Researcher: The target is a thioredoxin domain-containing protein from Magnoliopsida, with this sequence: MAIRISPPTITSSFYHLSSISPFQSPHSLSHPSISSPTTTTTTTVRSLNLHQSRKNPTALVPKASSTAEFSPEIADVLGDVNIFTASGDSVAFNQLWDQSEGIAVVALLRHFGCPCCWELASTLKESLARFESAGVKLIAIGIGEPKKAQILAERLPFPLESLYADPERKAYNLLGLYYGFGRTFFNPASAKVLSKSRFEALKKAVKNYTIEATPDDRGSVLQQGGMFVFKGKELLYAWKDEGTGDHAPLDDIINICCKVPVA

The starting minibinder has this sequence: MEKTKRKYEELMKELDEWLKFFDENGIPVNEPDGDYSPEYEPIYAEFQEFLNELFGTFLKYQLEKDEEKERRKKQ

Here is the predicted structure of the unmutated complex.
Amino acid sequence: MAIRISPPTITSSFYHLSSISPFQSPHSLSHPSISSPTTTTTTTVRSLNLHQSRKNPTALVPKASSTAEFSPEIADVLGDVNIFTASGDSVAFNQLWDQSEGIAVVALLRHFGCPCCWELASTLKESLARFESAGVKLIAIGIGEPKKAQILAERLPFPLESLYADPERKAYNLLGLYYGFGRTFFNPASAKVLSKSRFEALKKAVKNYTIEATPDDRGSVLQQGGMFVFKGKELLYAWKDEGTGDHAPLDDIINICCKVPVA
Amino acid sequence: MEKTKRKYEELMKELDEWLKFFDENGIPVNEPDGDYSPEYEPIYAEFQEFLNELFGTFLKYQLEKDEEKERRKKQ
């Protein structure tokens, strides 16, 4: 049984609140002494503390990929993990691409109800022809039940055959992707720190967005995603999102997976 | 556009209620890798779901404004 803290609970508590301004000045001394203290203007609730956990938001600088933290056996460890097709069939990871020589882009979205994940899925869809012409398998995984994957696939739209569901976050846990509130950025006011082109892509991607794609397991909304490129069992590229919207640069993925010289 | 704008405004008012709730109950909300208790996880998950809806609605509202501006330019 899940313990629920719903908006009605907050609405009921609203009449107990008084004298607190919705916008609080830097001296918001209303409560520095608990994990959100006044002395920690660094920890108080402002538009900034709802900001992404990334470093400097003033300029978007792509971070470098690092595969060094992953065991050489990571593909074997993943291989026995079962996830679901968007149609609801259980499949093992080692069945998703040719484990001897195949090149796969494994894109781990956050959950299917995340607007930034709709943007990423849209971007991946735009590159499908490049992946296909290079013989690269796109494997897009999201958190939620297969029926939630179907919502995204139908509305965005996105090809069902490239979309998978991992409702238990098995792949996410094994890959050590970040989890927790501190890395889950969600402040709409900070949209102004996004590049213009990305903000336009976000707006396009949410045209048919619905919160109904959110997983039934609410804890799952605190999970961050990542991007991985395999050739056979060799990991060529690894990106762990450090906060919501901190996606791997697509050009880097294309350069690694799709510019292989014709032999 | 009027429905999306109204929804956005309603969600912004709800955001104010969330912020009061966190402040009144001393619930930390701004530590990127910080000390939060697992007991707050359901609260954080609910807030994250709300923020996703707010952000999606905001973006949709902005898109509808852009589309309206383009329609007027085509006259």

Modeller: All structures and binding outcomes here are computer predictions, not measurements.

Researcher: The first step is Ile43→Ala, in the binder's second helix. How does it fare?

Modeller: The calculation has no real preference, so the starting design remains the template, the best design so far. Neither side chain keeps a steady contact with the target. The pose shifts and binder Glu46 loses its salt bridge to target Arg218, at no evident net cost.

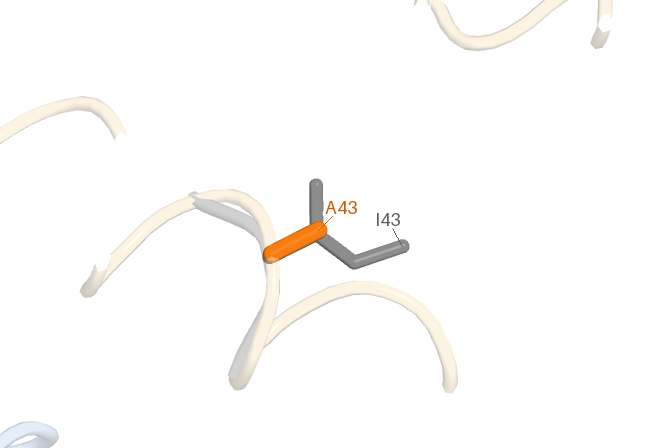
Ile43→Ala, with the old side chain gray and the new one orange; target residues, blue in close-ups, are too distant to appear here. The close-ups each come from a single predicted structure, whose polar contacts are dashed; the text goes by what most predictions agree on, which may be fewer bonds.

Researcher: What about Gln62→Val, further along that helix?

Modeller: It is strongly disfavored. Binder Gln62 lies against target Phe199 and Lys203, and with valine the binder has no reliable placement. Valine is shorter, branches near the backbone and suits helices less well, so lost reach or a less stable helix could be responsible.

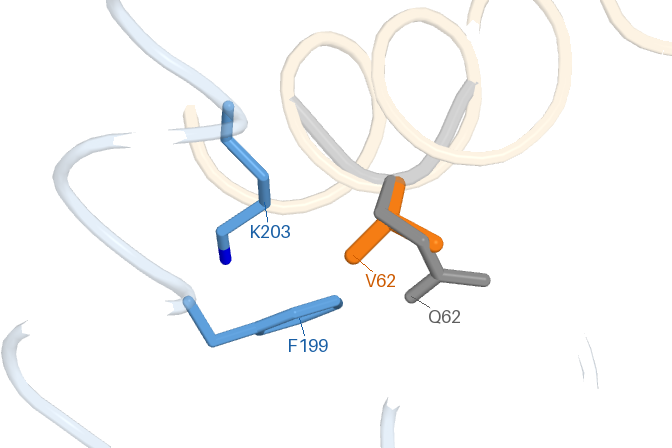
Gln62→Val, with target Phe199 and Lys203.

Researcher: And Leu51→Tyr, in the middle of the same helix?

Modeller: The calculation disfavors it heavily. Binder Leu51 has no persistent target contact, yet the tyrosine variant cannot be placed with confidence. Lost contacts don't explain this, though the larger ring may be hard to accommodate.

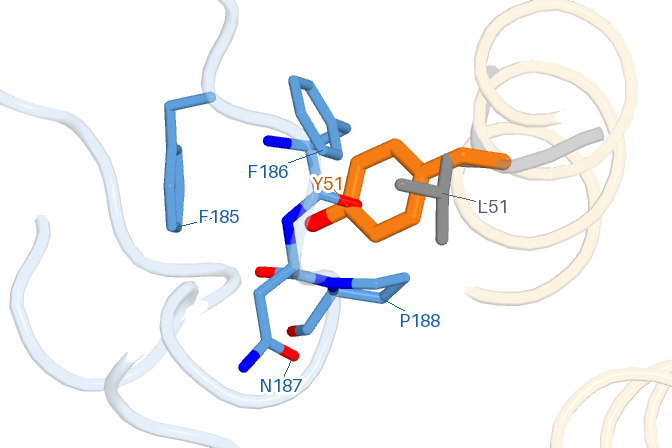
Leu51→Tyr, with target Phe185, Phe186, Asn187 and Pro188.

Researcher: How does Phe21→Trp do, in the binder's first helix?

Modeller: It comes out level with the template and is not kept. The phenylalanine rests on target Ile10, while the tryptophan finds no lasting partner in a shifted pose. That contact near the target's N-terminus seems dispensable.

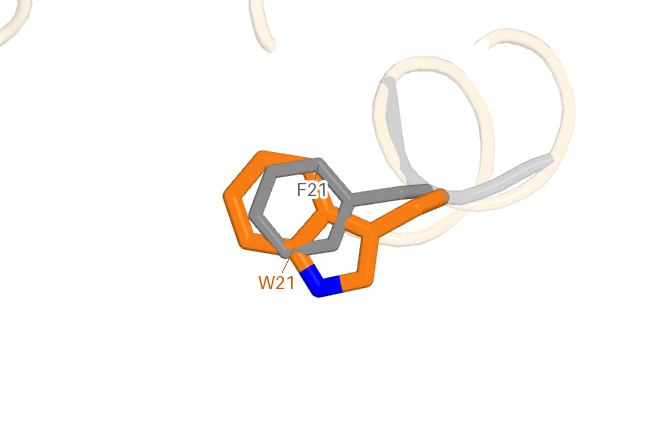
Phe21→Trp, with no target residue near enough to show.

Researcher: What happens with Leu63→Asp, in the second helix?

Modeller: This change is disfavored by a wide margin. Binder Leu63 sits against target Lys203 and Lys207, and aspartate leaves the binding pose uncertain. An acid might seem a natural partner for lysines, but their charges sit on long hydrocarbon stems, and leucine probably suits those stems better.

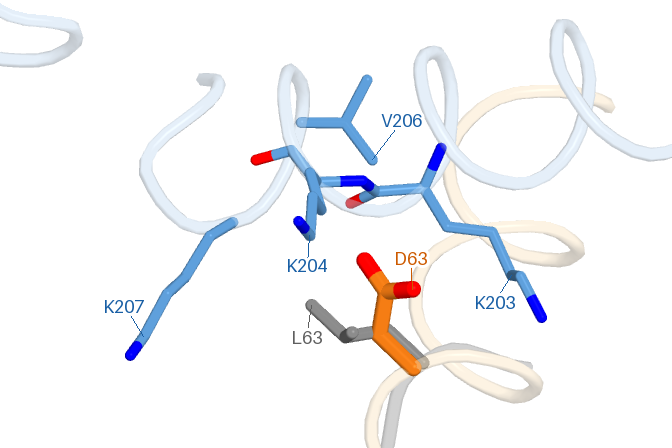
Leu63→Asp, with target Lys203, Lys204, Val206 and Lys207.

Researcher: And Lys20→Ala, in the first helix?

Modeller: It is neither favored nor disfavored, and the template stands. The pose moves, but neither residue engages the target consistently, so there appears to be little to lose.

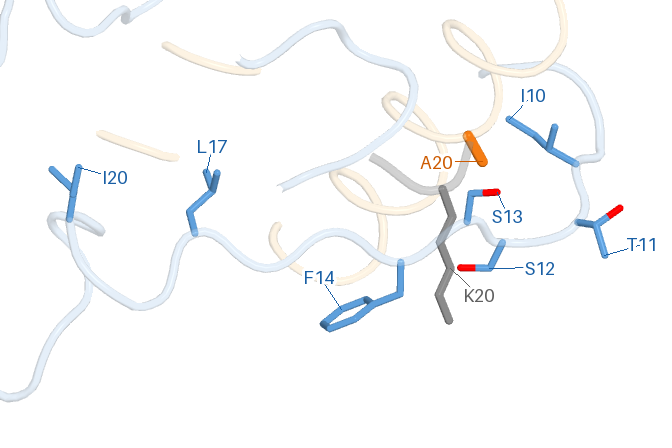
Lys20→Ala, with target residues including Ile10, Phe14 and Leu17.

Researcher: Phe55→Tyr adds a hydroxyl to a ring in the second helix. What does that do?

Modeller: The calculation strongly disfavors it. Binder Phe55 lies on target Pro115, and no trustworthy pose emerges with tyrosine. A buried hydroxyl needs a hydrogen-bond partner to make up for the water it gives up, and this spot may offer none.

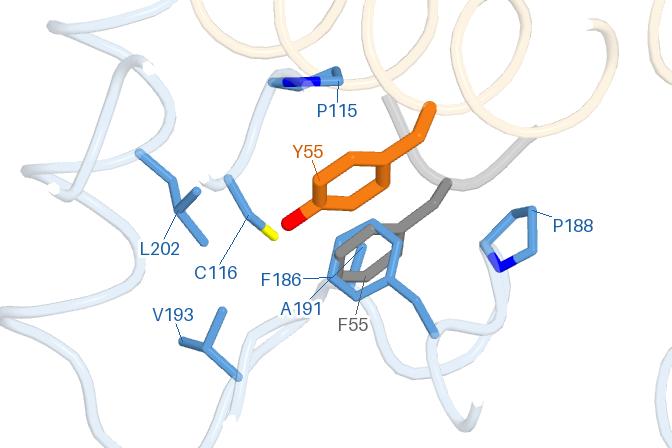
Phe55→Tyr, with target residues including Pro115, Cys116 and Leu202.

Researcher: Back at binder position 43, what about Ile43→Trp?

Modeller: Tryptophan is heavily disfavored. The isoleucine has no regular target partner in the template, but this variant has no dependable pose at all. Since alanine is tolerated, excess bulk is a likelier cause than the loss of isoleucine.

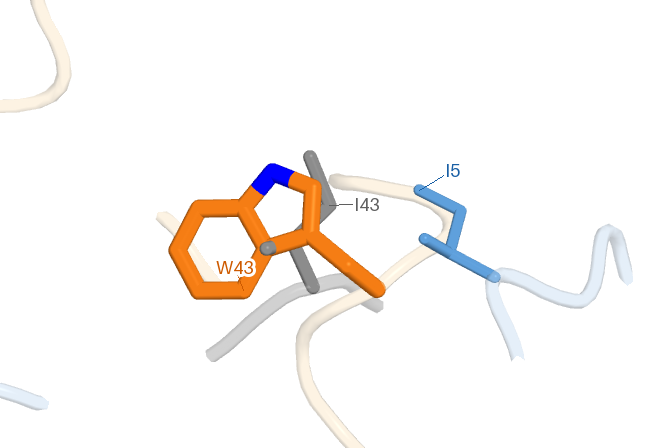
Ile43→Trp, with target Ile5.

Researcher: How about Asn30→Tyr, in the loop between the binder's helices?

Modeller: The calculation rates the two about equally, so asparagine stays. It only grazes target Asn49, and in a shifted pose tyrosine only grazes target Phe181 and Phe185. Binder Gln48 also gains a contact with target Phe185, without a clear benefit.

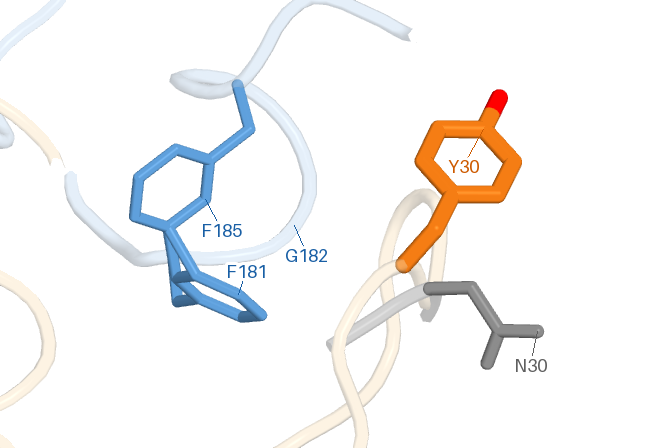
Asn30→Tyr, with target Phe181, Gly182 and Phe185.

Researcher: What does Gln48→Glu do, in the second helix?

Modeller: It is strongly favored by the calculation, and this variant becomes the template. The glutamine touches target Thr184 and Val221. Glutamate keeps both, adds target Phe185 and Leu222, and forms a salt bridge with target Arg110. The pose adjusts, and binder Pro32 meets target Pro188. The two side chains are nearly the same shape, so the gain probably comes from placing a negative charge beside the arginine.

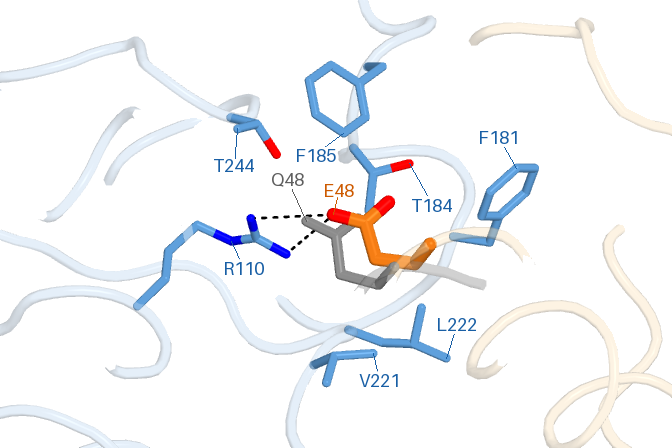
Gln48→Glu, with target residues including Arg110, Thr184, Phe185, Val221 and Leu222.

Researcher: And Glu48→Asp, at the same position?

Modeller: That is roughly a tie, and Glu48 is carried forward. In a shifted pose, the shorter aspartate keeps the salt bridge to target Arg110 and the contact with Val221. It gives up target Thr184, Phe185 and Leu222 but hydrogen-bonds to His111. This suggests that the charge matters more than the exact packing.

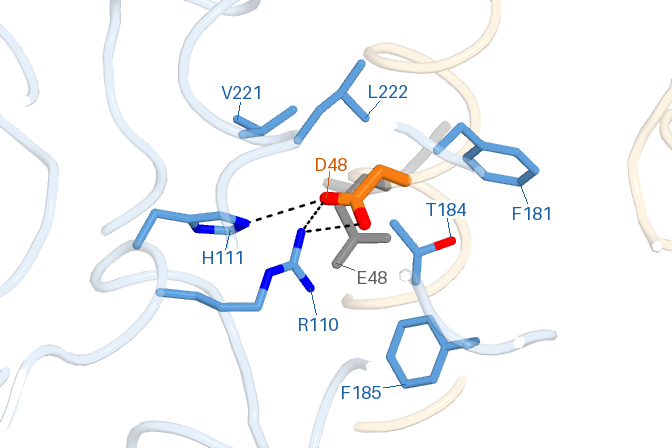
Glu48→Asp, with target residues including Arg110, His111 and Val221.

Researcher: How does Lys20→Leu fare, in the first helix?

Modeller: The calculation is indifferent, so lysine stays. Like lysine and alanine, leucine finds no steady partner on the target. The pose shifts and binder Pro32 leaves target Pro188, which suggests that this contact contributes little.

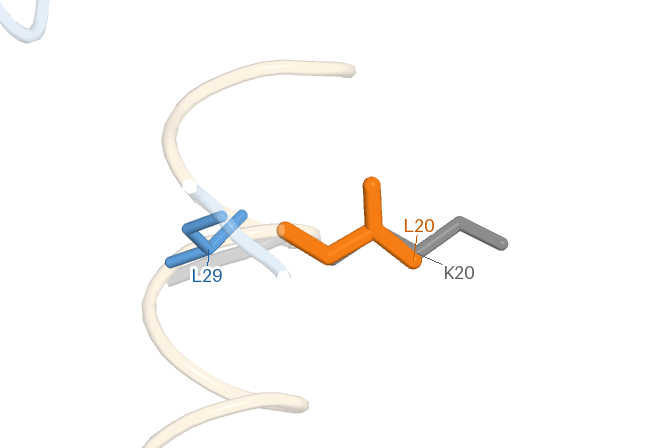
Lys20→Leu, with target Leu29.

Researcher: What about Leu63→Ala, in the second helix?

Modeller: It is sharply disfavored. Where leucine rests on target Lys203 and Lys207, alanine just brushes Lys203. As the pose moves, binder Glu48 loses target Leu222, binder Gln62 loses target Lys203, and binder Lys60 loses its hydrogen bond to the backbone of target Tyr209. Alanine adds no charge, so leucine's nonpolar bulk itself seems to help seat the helix.

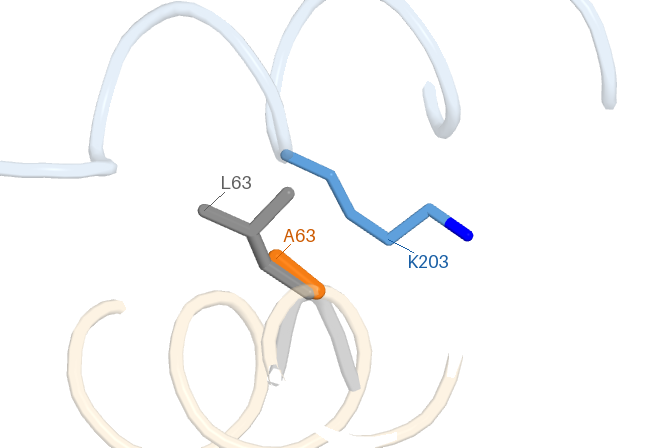
Leu63→Ala, with target Lys203.

Researcher: And Glu17→Gln, in the first helix?

Modeller: It makes no appreciable difference to the calculation and is not adopted. Both side chains lie against target Pro8, and the shifted pose brings binder Leu54 onto target Phe14. The charge at this position appears unimportant.

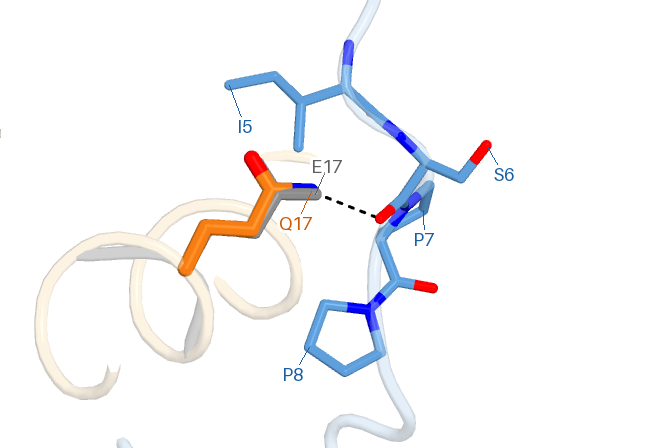
Glu17→Gln, with target Ile5, Ser6, Pro7 and Pro8.

Researcher: What does the calculation make of Leu63→Glu?

Modeller: It strongly disfavors the change. Leucine's fit against target Lys203 and Lys207 gives way to a complex with no reliable arrangement. Glutamate is longer than aspartate and better suited to a helix, yet it too fares badly. With the alanine result, this points to a need for hydrophobic packing that an opposite charge cannot replace.

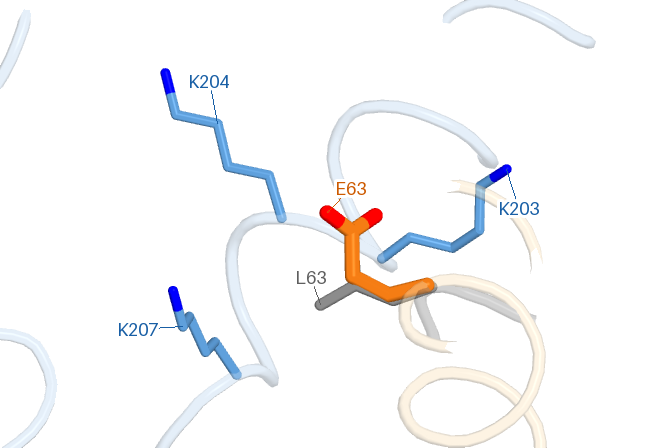
Leu63→Glu, with target Lys203, Lys204 and Lys207.

Researcher: How about Lys60→Tyr, a turn earlier in that helix?

Modeller: Tyrosine is disfavored by a large margin. Binder Lys60 hydrogen-bonds to the backbone of target Tyr209, whereas the new ring only skims target Val206 and Lys207. In the altered pose, binder Phe21 reaches target Pro8 and binder Asp33 forms a salt bridge with target Arg183. These apparently do not make up for the lost backbone bond.

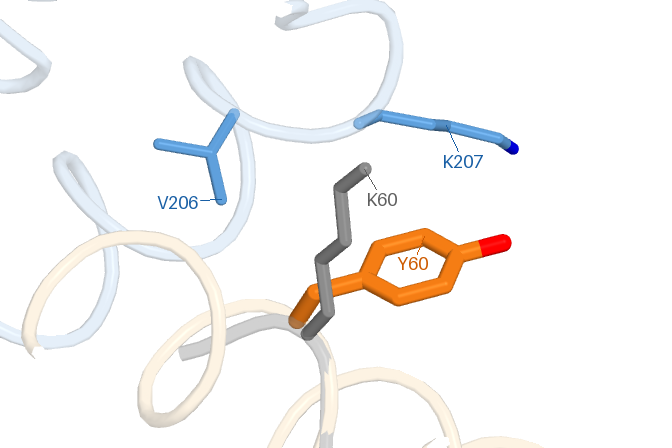
Lys60→Tyr, with target Val206 and Lys207.

Researcher: What happens with Glu49→Ile, also in the second helix?

Modeller: The calculation favors it, and Ile49 joins Glu48 in the template. Binder Glu49 touches target Ile211 and Thr214 and forms a salt bridge with Arg218. Isoleucine gives up the bridge but lies against all three, and also reaches target Val221. The pose shifts, and binder Ala45 loses its contact with target Arg218. The likely explanation is that this patch, including the arginine's stem, is nonpolar enough that covering it is worth more than the charge pair.

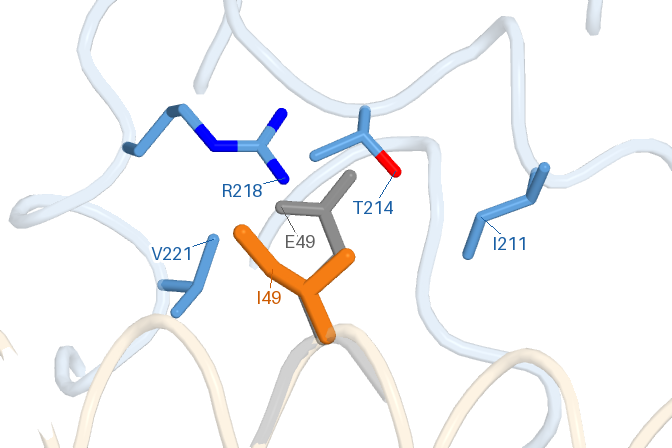
Glu49→Ile, with target Ile211, Thr214, Arg218 and Val221.

Researcher: And Leu15→Phe, in the first helix?

Modeller: Neither is preferred by the calculation, so the template is unchanged. Leucine has no stable target contact, while phenylalanine meets target Ile10 and Phe14 in a shifted pose, and binder Phe21 meets target Ile5. These added contacts near the target's N-terminus bring no clear gain in predicted binding.

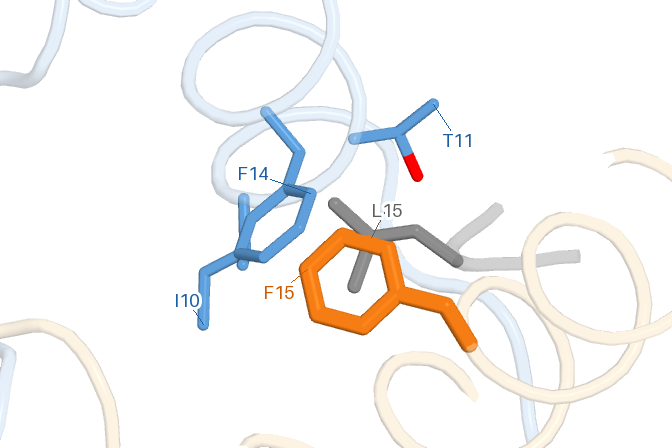
Leu15→Phe, with target Ile10, Thr11 and Phe14.

Researcher: Which design is best overall?

Modeller: The one carrying Gln48→Glu and Glu49→Ile. It is strongly favored over the start, and its interface is predicted with confidence. Its sequence is: MEKTKRKYEELMKELDEWLKFFDENGIPVNEPDGDYSPEYEPIYAEFEIFLNELFGTFLKYQLEKDEEKERRKKQ

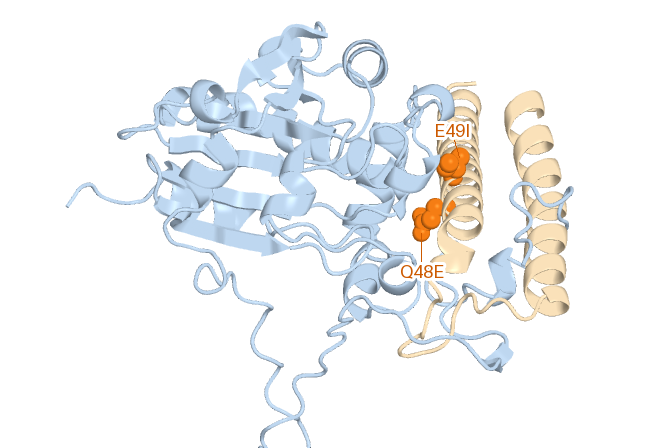
The whole final complex, with the target pale blue, the binder pale orange, and binder Glu48 and Ile49 as orange spheres.

Researcher: What does this target want from a binder?

Modeller: The predictions favor an interface carried by the binder's second helix. They favor an acid at position 48, either glutamate or aspartate, to pair with target Arg110. Beside it, they prefer nonpolar isoleucine to glutamate at 49, against target Ile211, Thr214, Arg218 and Val221. In the final model, binder Glu46 still supplies a salt bridge to that Arg218.

Further along, they favor keeping the plain aromatic ring of binder Phe55 on target Pro115 and Leu202, and binder Lys60 as a hydrogen-bond donor to the backbone of target Tyr209. They also favor the long side chain of binder Gln62 against target Phe199 and Lys203, and the hydrophobic bulk of binder Leu63 against target Lys203 and Lys207. Binder Tyr44 and Phe47 cover target Phe181, and binder Leu59 sits among target Phe199, Leu202, Lys203 and Val206, though no step tests those positions.

The changes to avoid are acids or alanine at 63, valine at 62, tyrosine at 51, 55 or 60, and tryptophan at 43. Those tried in the first helix and the loop make little difference, even when they add contacts. A positive residue on this target does not always call for an acid: the predictions favor one at Arg110, but favor nonpolar packing where binder position 63 meets the target's lysines.